Side-chain substitutions in a minibinder against galactoside O-acetyltransferase

The target was galactoside O-acetyltransferase, an enzyme that transfers an acetyl group from acetyl-CoA to galactosides. The site lay at the N-terminal end of the sequence used, where a loop region leads into a short strand.

Target sequence: MKIGNNVIINSNCLMMARGGITIEDDAMLAANVQLLSNNHDEYDRQVLLCNKITIKKGVWIGAGATILPGVTVGEYAIVGAGAIVTKDVPDYAVVVGSPARVVKTLDKDKF

Starting minibinder, 92 residues: GITVEITIDKDDNILANPYREPDDDSGISDATIGRMLAAFLKVAVELADEALASGKSESYDTSAIHNGVTYPARLEIDVDTDAGVVTFRFHP

The two are predicted to dock like this:
């Protein structure tokens, strides 16, 4: 697990780090965030599948959100509270829901 | 006071749980607690493998550095060798 500068992690976050977790500078995790870098093979439940999670610079992850194995959350993206993120999130995107979907893109010129 | 509790098992599952004691008068903001959690998590991750391997529970004064800020704390390390779990309790 690698944690960058000026990262904030709030209460009751669960990190399954066997697949690797990187949290880059200025990221903020709200309460009850789950970062799950491993899963089980759907056909052989004893097999552990590991894929690294990367939370890029300035990301804000809302309370109760879950990030699944292998996901990269792009720079300055926002993950809505309670979202289940199954695929990469583009830079500056705002995603919500389960499965999470992009609902807007932030203006990068305002950063 | 504030306690920052971090539990790490032999499979690298990490639960981070800061809490305020009922009579906390430290004046430490919630934002600062989040920064302390990030700082202490780095320390806990560095110590977990050795603590689990040794099976030794211990306590001592330490500090963690995060974003150029030093956070001193009393550290308690509690190893449950049967469960394969170590709990780090930081008392800043």
């Amino acid at each position: 697990m690698k944690i960058g500068n000026n990262v904030i992690i709030n209460s009751n976050c669960l990190m399954m780090a066997r697949g690797g977790i990187t949290i880059e500078d200025d990221a903020m995790l709200a309460a009850n965030v789950q970062l799950l870098s491993n899963n089980h093979d759907e056909y052989d439940r004893q097999v552990l599948l590991c894929n690294k999670i990367t939370i890029k610079k300035g990301v804000w992850i809302g309370a109760g959100a879950t990030i699944l194995p292998g996901v990269t959350v792009g720079e300055y993206a926002i993950v809505g509270a309670g979202a289940i993120v199954t695929k990469d999130v583009p830079d500056y995107a705002v995603v919500v829901g389960s499965p999470a979907r992009v609902v807007k893109t932030l203006d990068k010129d305002k950063f | 006071g504030i306690t920052v509790e971090i539990t790490i098992d032999k499979d690298d599952n990490i639960l981070a749980n800061p809490y305020r004691e009922p009579d906390d008068d430290s004046g430490i903001s919630d934002a600062t607690i989040g920064r302390m959690l990030a700082a202490f998590l780095k320390v806990a991750v560095e110590l977990a493998d050795e603590a689990l391997a040794s099976g030794k529970s211990e306590s001592y004064d330490t500090s963690a550095i995060h974003n150029g800020v030093t956070y001193p704390a009393r550290l308690e390390i509690d190893v449950d060798t049967d469960a394969g779990v170590v709990t780090f309790r930081f008392h800043p």

All structures and binding effects described here were predicted by computation, and none was measured in a laboratory.

In the starting design, binder strand 2 formed backbone hydrogen bonds along the target segment from N12 to A17. Binder helix 1 lay against target M1, I3, V7, I8, I9 and M15, while binder H66 and N67 met the target loop around N6. Each variant carried a single substitution in the binder and was compared with the template, meaning the best design up to that point.

1. In essence, L15F left predicted binding about as it was. On binder strand 2, leucine had rested against target N12, whereas phenylalanine lay against target L14. One contact appeared to have been traded for another of similar value, and the starting design remained the template.

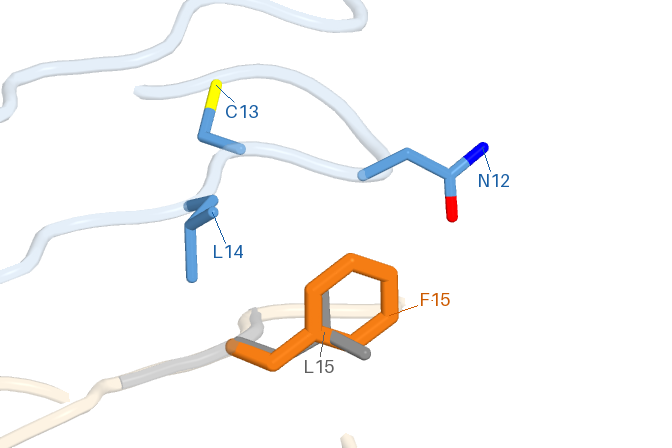
L15F beside target N12, C13 and L14, with the old side chain in gray, the new one in orange and target residues in blue. Throughout, dashed lines are the polar contacts of just the one model drawn; some don't hold up in repeat predictions, and the text doesn't count them.

2. Benchmarked against the template, the L41R variant ranked far lower for predicted binding. Leucine on helix 1 had nestled among target M1, I3 and M15, and with arginine the binder could not be placed reliably on the target. A charged group is costly to bury among hydrophobic side chains, which probably accounted for the result. Leucine was kept.

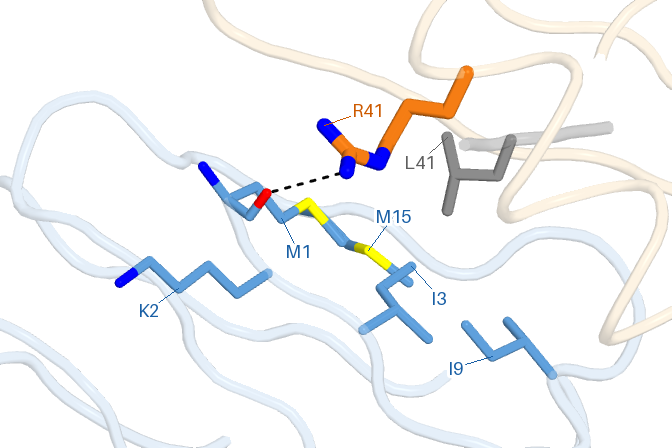
L41R with target M1, I3, I9 and M15.

3. For L41K, binding was expected to fall steeply. Lysine likewise gave no dependable model of the complex, so there were no new contacts to compare with those of leucine. Although slimmer at its tip than arginine, it presumably brought the same problem of charge to the hydrophobic patch. The template was unchanged.

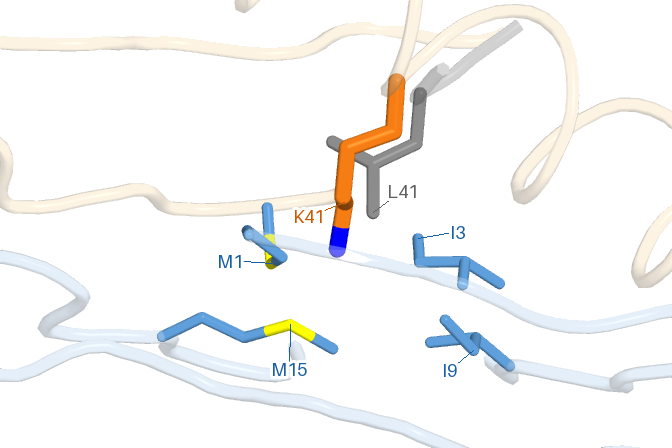
L41K with target M1, I3, I9 and M15.

4. With D11Y applied, predicted binding to the target was enhanced. Aspartate, in a binder loop, had formed a salt bridge with target R18, which tyrosine only grazed. Further along the chain, binder N17 gained a hydrogen bond and close contact with target N12. The benefit may therefore have been indirect, since the local contacts did not explain it. D11Y was carried forward.

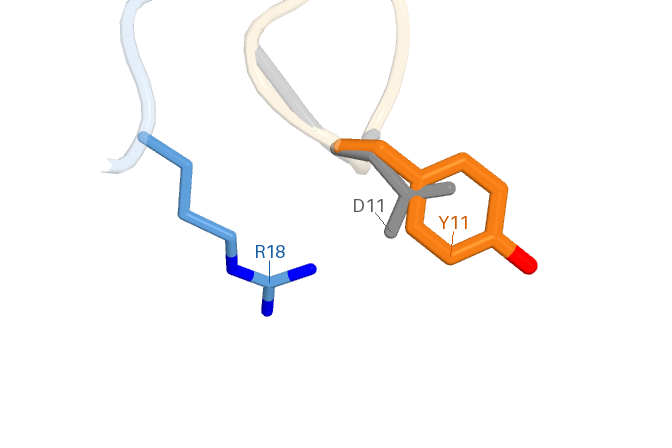
D11Y next to target R18.

5. The effect of L37F was to reduce predicted binding sharply. Both side chains at this helix 1 position contacted target I9. With phenylalanine, however, binder G34 lost its backbone hydrogen bond to that residue and binder A38 lost contact with it, while binder N17 no longer nestled against target N12. The ring seemed to hinder close seating of the helix and was not adopted.

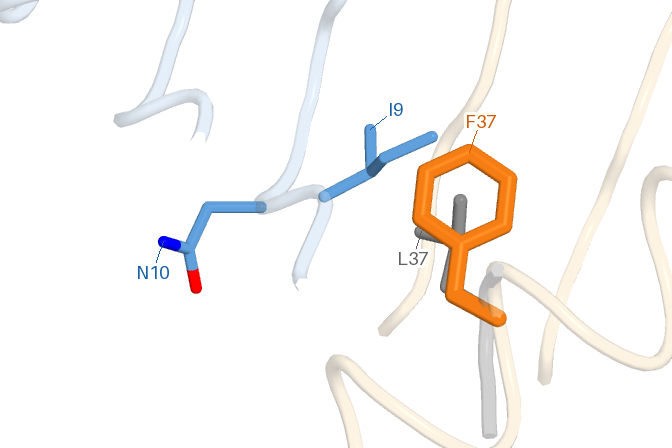
L37F with target I9 and N10.

6. Compared with the template, the N17Y variant ranked lower for predicted binding. Asparagine on strand 2 had hydrogen-bonded to both the backbone and the side chain of target N12. Tyrosine still touched that residue but made neither bond, probably because its hydroxyl lies too far out to stand in for a short amide. Asparagine was retained.

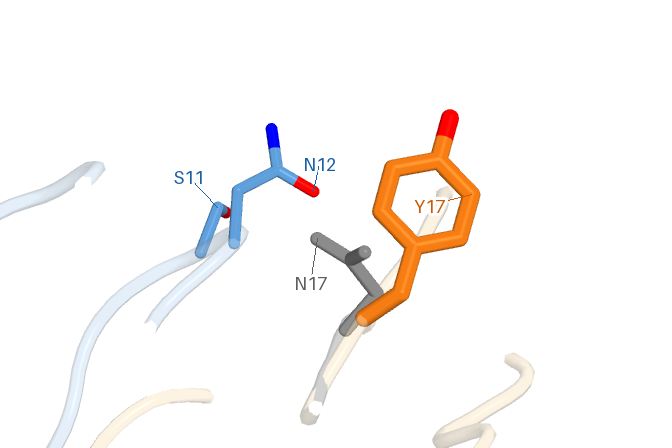
N17Y with target S11 and N12.

7. For L37N, the model projected a large rise in binding. Leucine's nonpolar contact with target I9 gave way to a hydrogen bond from asparagine to the backbone of the same residue, and binder P18 gained contact with target N10. This suggested that position 37 faced an available backbone group, better served by a compact polar partner. L37N joined D11Y in the template.

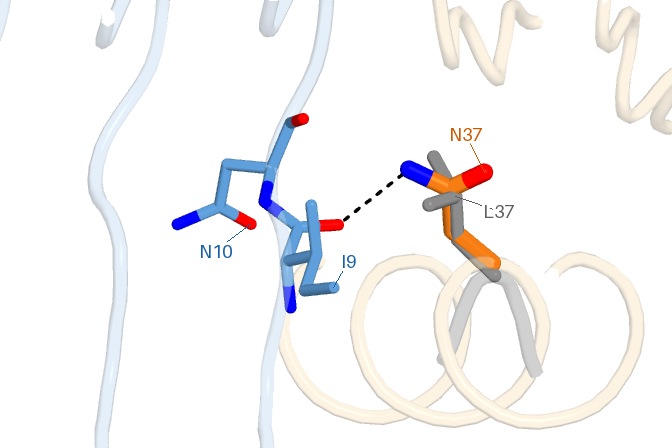
L37N with target I9 and N10.

8. With K42E in place, modelled binding was roughly maintained. Glutamate on helix 1 leaned on target I3 as lysine had, suggesting that the sign of the charge mattered little there. Binder H66 gained a hydrogen bond to the backbone of target N6, and binder N67 gained contact with target N5, without evident benefit. The template kept lysine.

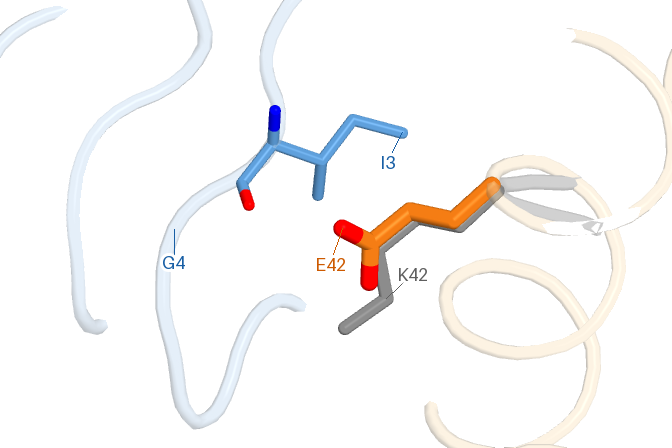
K42E near target I3 and G4.

9. What N13E did was greatly reduce predicted binding. Both residues at this strand 2 position lay against target M16. Binder Y11 gained a hydrogen bond from its backbone to target R18, but binder I14 lost side-chain contact with target M15, and binder N17 lost its close fit to target N12 and its bond to that residue's backbone. The longer, charged side chain may have unsettled the strand, and it was not kept.

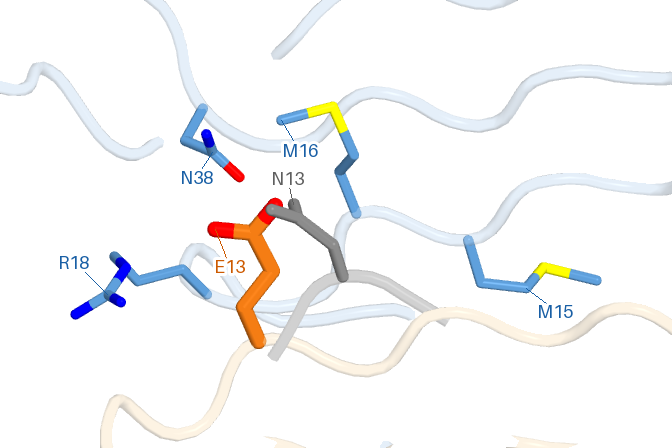
N13E with target M15, M16 and R18.

10. Set against the template, the H66D variant ranked higher for predicted binding. Histidine on strand 3 had contacted target N5, N6 and V7 and hydrogen-bonded to the V7 backbone. Aspartate stayed against target N5 and bonded to the backbone of target N6. Binder K42 also gained a bond to the backbone of target G4, while binder N67 lost contact with target N6. A short carboxylate readily accepts backbone hydrogen bonds, which may have suited this loop. H66D was carried forward with D11Y and L37N.

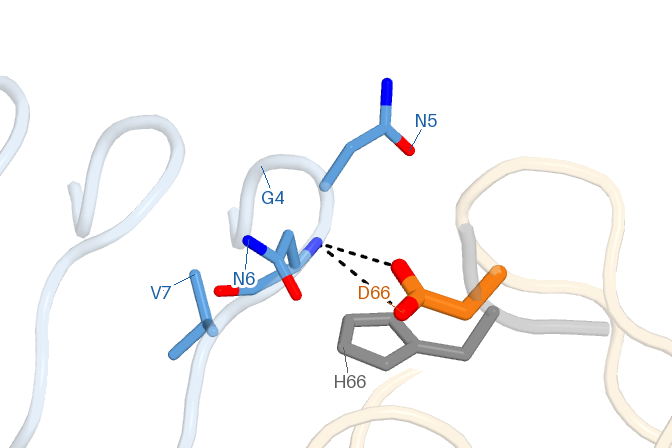
H66D with target G4, N5, N6 and V7.

11. For P18N, the model anticipated a steep fall in binding. Proline on strand 2 had fitted against target N10 and S11, its backbone hydrogen-bonding to the latter, whereas asparagine touched only target N12. Binder D12 lost its backbone pairing and contact with target A17, and binder L15 parted from target N12. New interactions of binder N13 with target M16, A17 and R18 did not compensate. Proline, whose rigid ring probably helped align the strand, was retained.

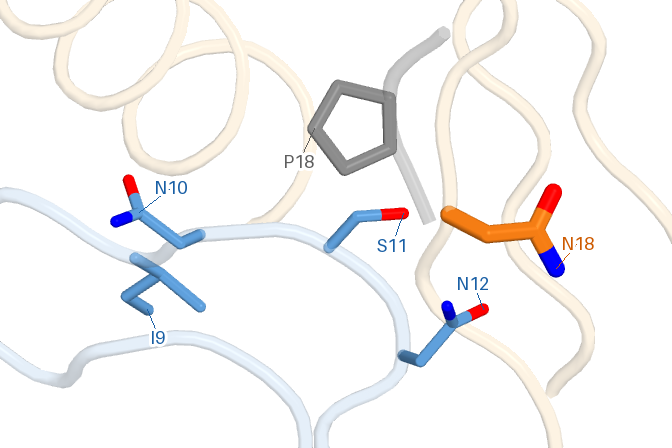
P18N with target I9, N10, S11 and N12.

12. With L41Y applied, computed binding was much reduced. Tyrosine kept leucine's contacts with target M1, I3 and M15 and also reached target I9. However, binder I14 lost side-chain contact with target M15, and binder N17 lost its close fit to target N12 and its bond to that backbone. The bulky, polar-tipped ring apparently fitted at the expense of strand 2, and leucine stayed.

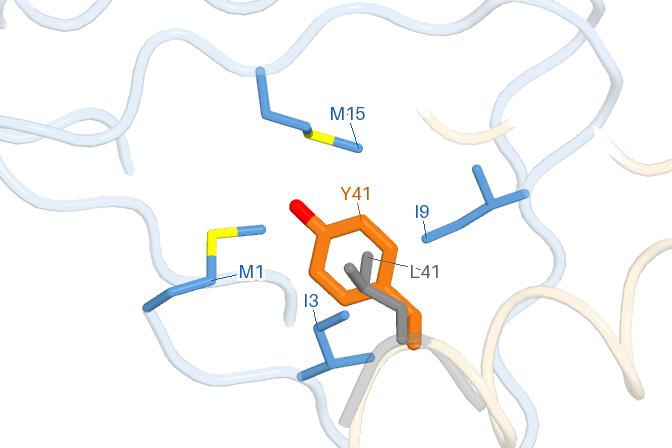
L41Y with target M1, I3, I9 and M15.

13. R35L basically left predicted binding where it stood. Arginine on helix 1 had hydrogen-bonded to target N6 and lain against target I8. Leucine touched both without the bond, and binder D12 gained contact with target R18. The arginine bond thus appeared dispensable, and the template was unchanged.

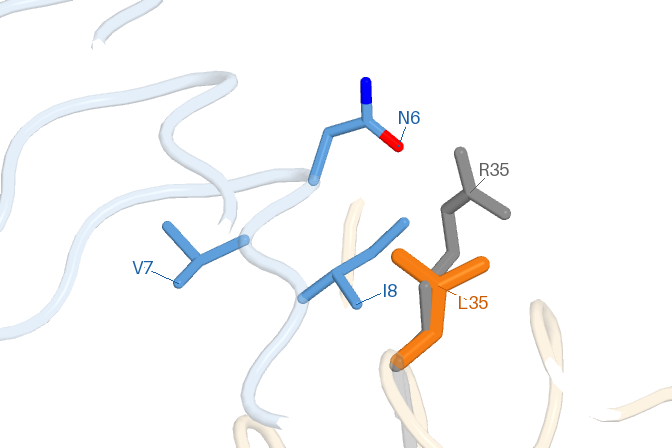
R35L with target N6, V7 and I8.

14. Relative to the template, the I14F variant ranked lower for predicted binding. Phenylalanine on strand 2 preserved isoleucine's backbone pairing and side-chain contact with target M15 and extended to target M1 and A17. Binder N67 also regained contact with target N6. These contacts did not explain the decline, although crowding by the ring was possible. Isoleucine was kept.

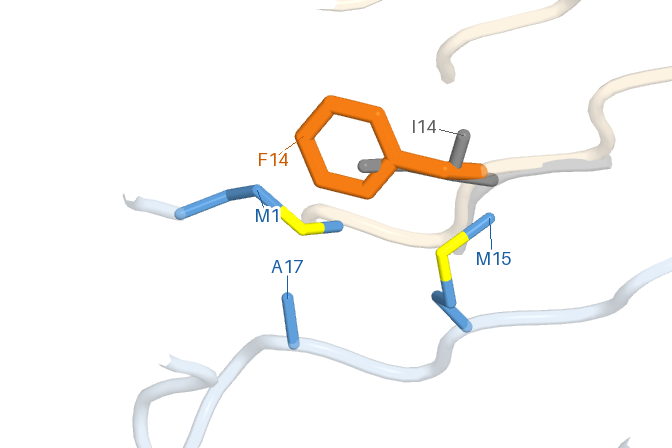
I14F with target M1, M15 and A17.

15. For A38L, binding was expected to drop substantially. Alanine on helix 1 had sat against target V7 and I9, and leucine additionally reached target I3. The hydrogen bonds from binder G34 to target I9 and from binder D66 to target N6 disappeared, as did the contact of binder L41 with target M1. Binder D12 and N13 gained contacts with target R18 and M16, respectively, but the larger side chain probably propped the helix away. Alanine remained.

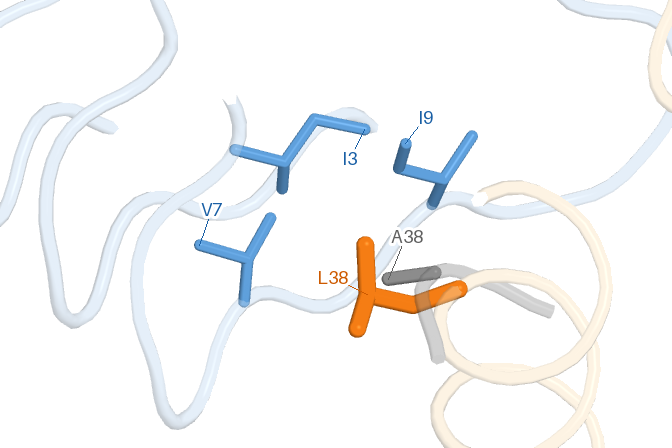
A38L with target I3, V7 and I9.

16. With N37R introduced, predicted binding was greatly reduced. Asparagine had bonded to the backbone of target I9, while arginine bonded to the backbones of target I9 and N10 and lay against both. Binder N17 and P18, however, lost their close fit to target N12 and N10, respectively. As with phenylalanine at this position, bulk seemed to disturb neighboring contacts. The template kept asparagine.

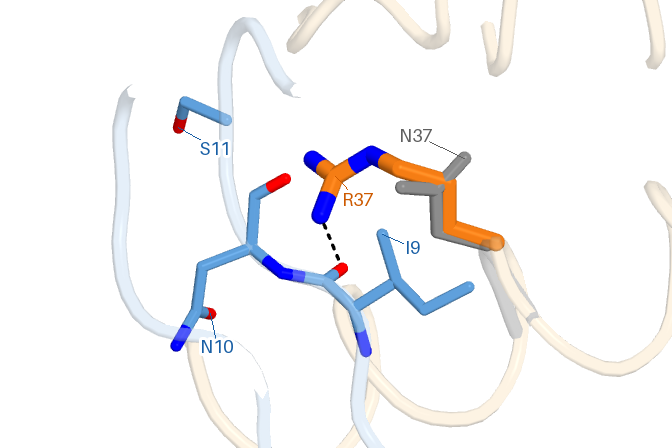
N37R with target I9, N10 and S11.

17. In effect, K42G left modelled binding unchanged. Lysine had contacted target I3 and hydrogen-bonded to the backbone of target G4. Glycine lacked the bond and only brushed target I3, while binder D12 gained contact with target R18. Together with K42E, this implied that the side chain contributed little. The substitution was not carried forward.

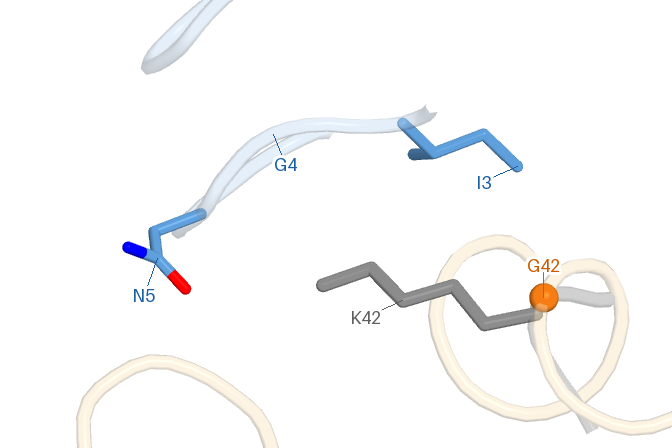
K42G with target I3, G4 and N5.

18. Benchmarked against the template, the A31E variant ranked about equally for predicted binding. Alanine and glutamate on helix 1 each made only glancing contact with target I8, and binder N67 regained contact with target N6. The position probably lay at the rim of the interface, where a charge could stay in water. Alanine was retained.

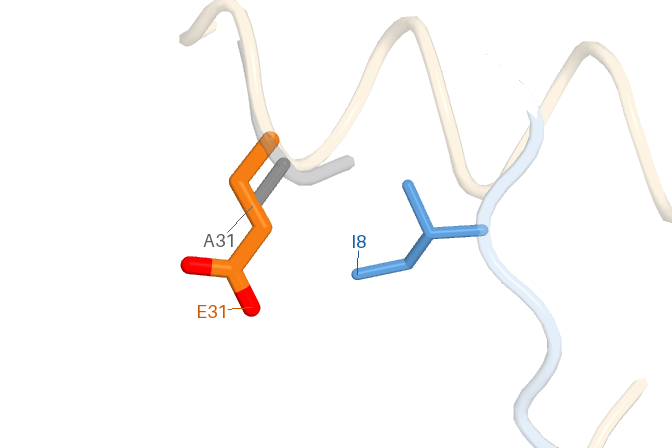
A31E next to target I8.

19. For R35H, the model expected binding to hold. Histidine kept the contact with target I8, touched target N6, and replaced arginine's hydrogen bond to that residue with one to the backbone of target V7. Binder N67 again met target N6. As with leucine, a different set of contacts seemed to serve about as well, and the template was unchanged.

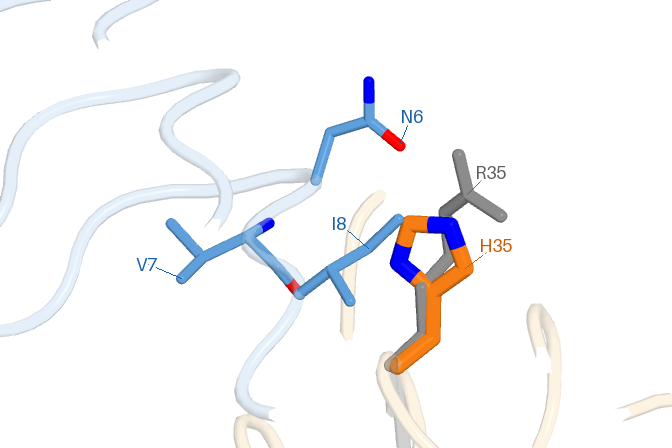
R35H with target N6, V7 and I8.

The best design overall carried D11Y, L37N and H66D. It ranked far above the starting design for predicted binding, and its interface was modelled with confidence.

Final sequence: GITVEITIDKYDNILANPYREPDDDSGISDATIGRMNAAFLKVAVELADEALASGKSESYDTSAIDNGVTYPARLEIDVDTDAGVVTFRFHP

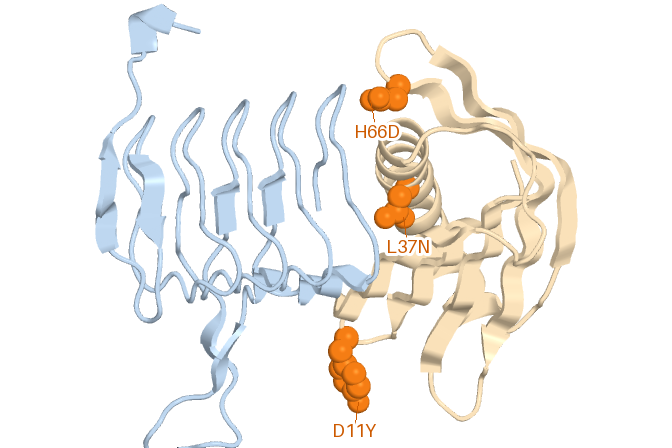
The final complex, with the target in pale blue, the binder in pale orange and the side chains introduced by D11Y, L37N and H66D as orange spheres.

For this target, the predictions favored a binder that satisfied the exposed backbone and covered the hydrophobic patch without crowding it. On strand 2, binder D12, I14 and A16 supplied the backbone pairing. The preferred side chains along that strand were asparagine over glutamate at 13, isoleucine over phenylalanine at 14, a short amide at 17 and proline at 18. Compact polar side chains, asparagine at binder position 37 and aspartate at 66, were favored opposite the backbones of target I9 and N6. Tyrosine was preferred to aspartate at binder position 11, for less clear reasons.

On helix 1, the predictions favored a close approach, with binder G34 bonded to target I9, a small alanine at 38, and leucine at 41 against target M1, I3 and M15. Binder positions 31, 35 and 42 tolerated the substitutions tried. The changes they most strongly disfavored were positive charge or tyrosine at 41, large side chains at 37 or 38, glutamate at 13, and asparagine in place of proline at 18.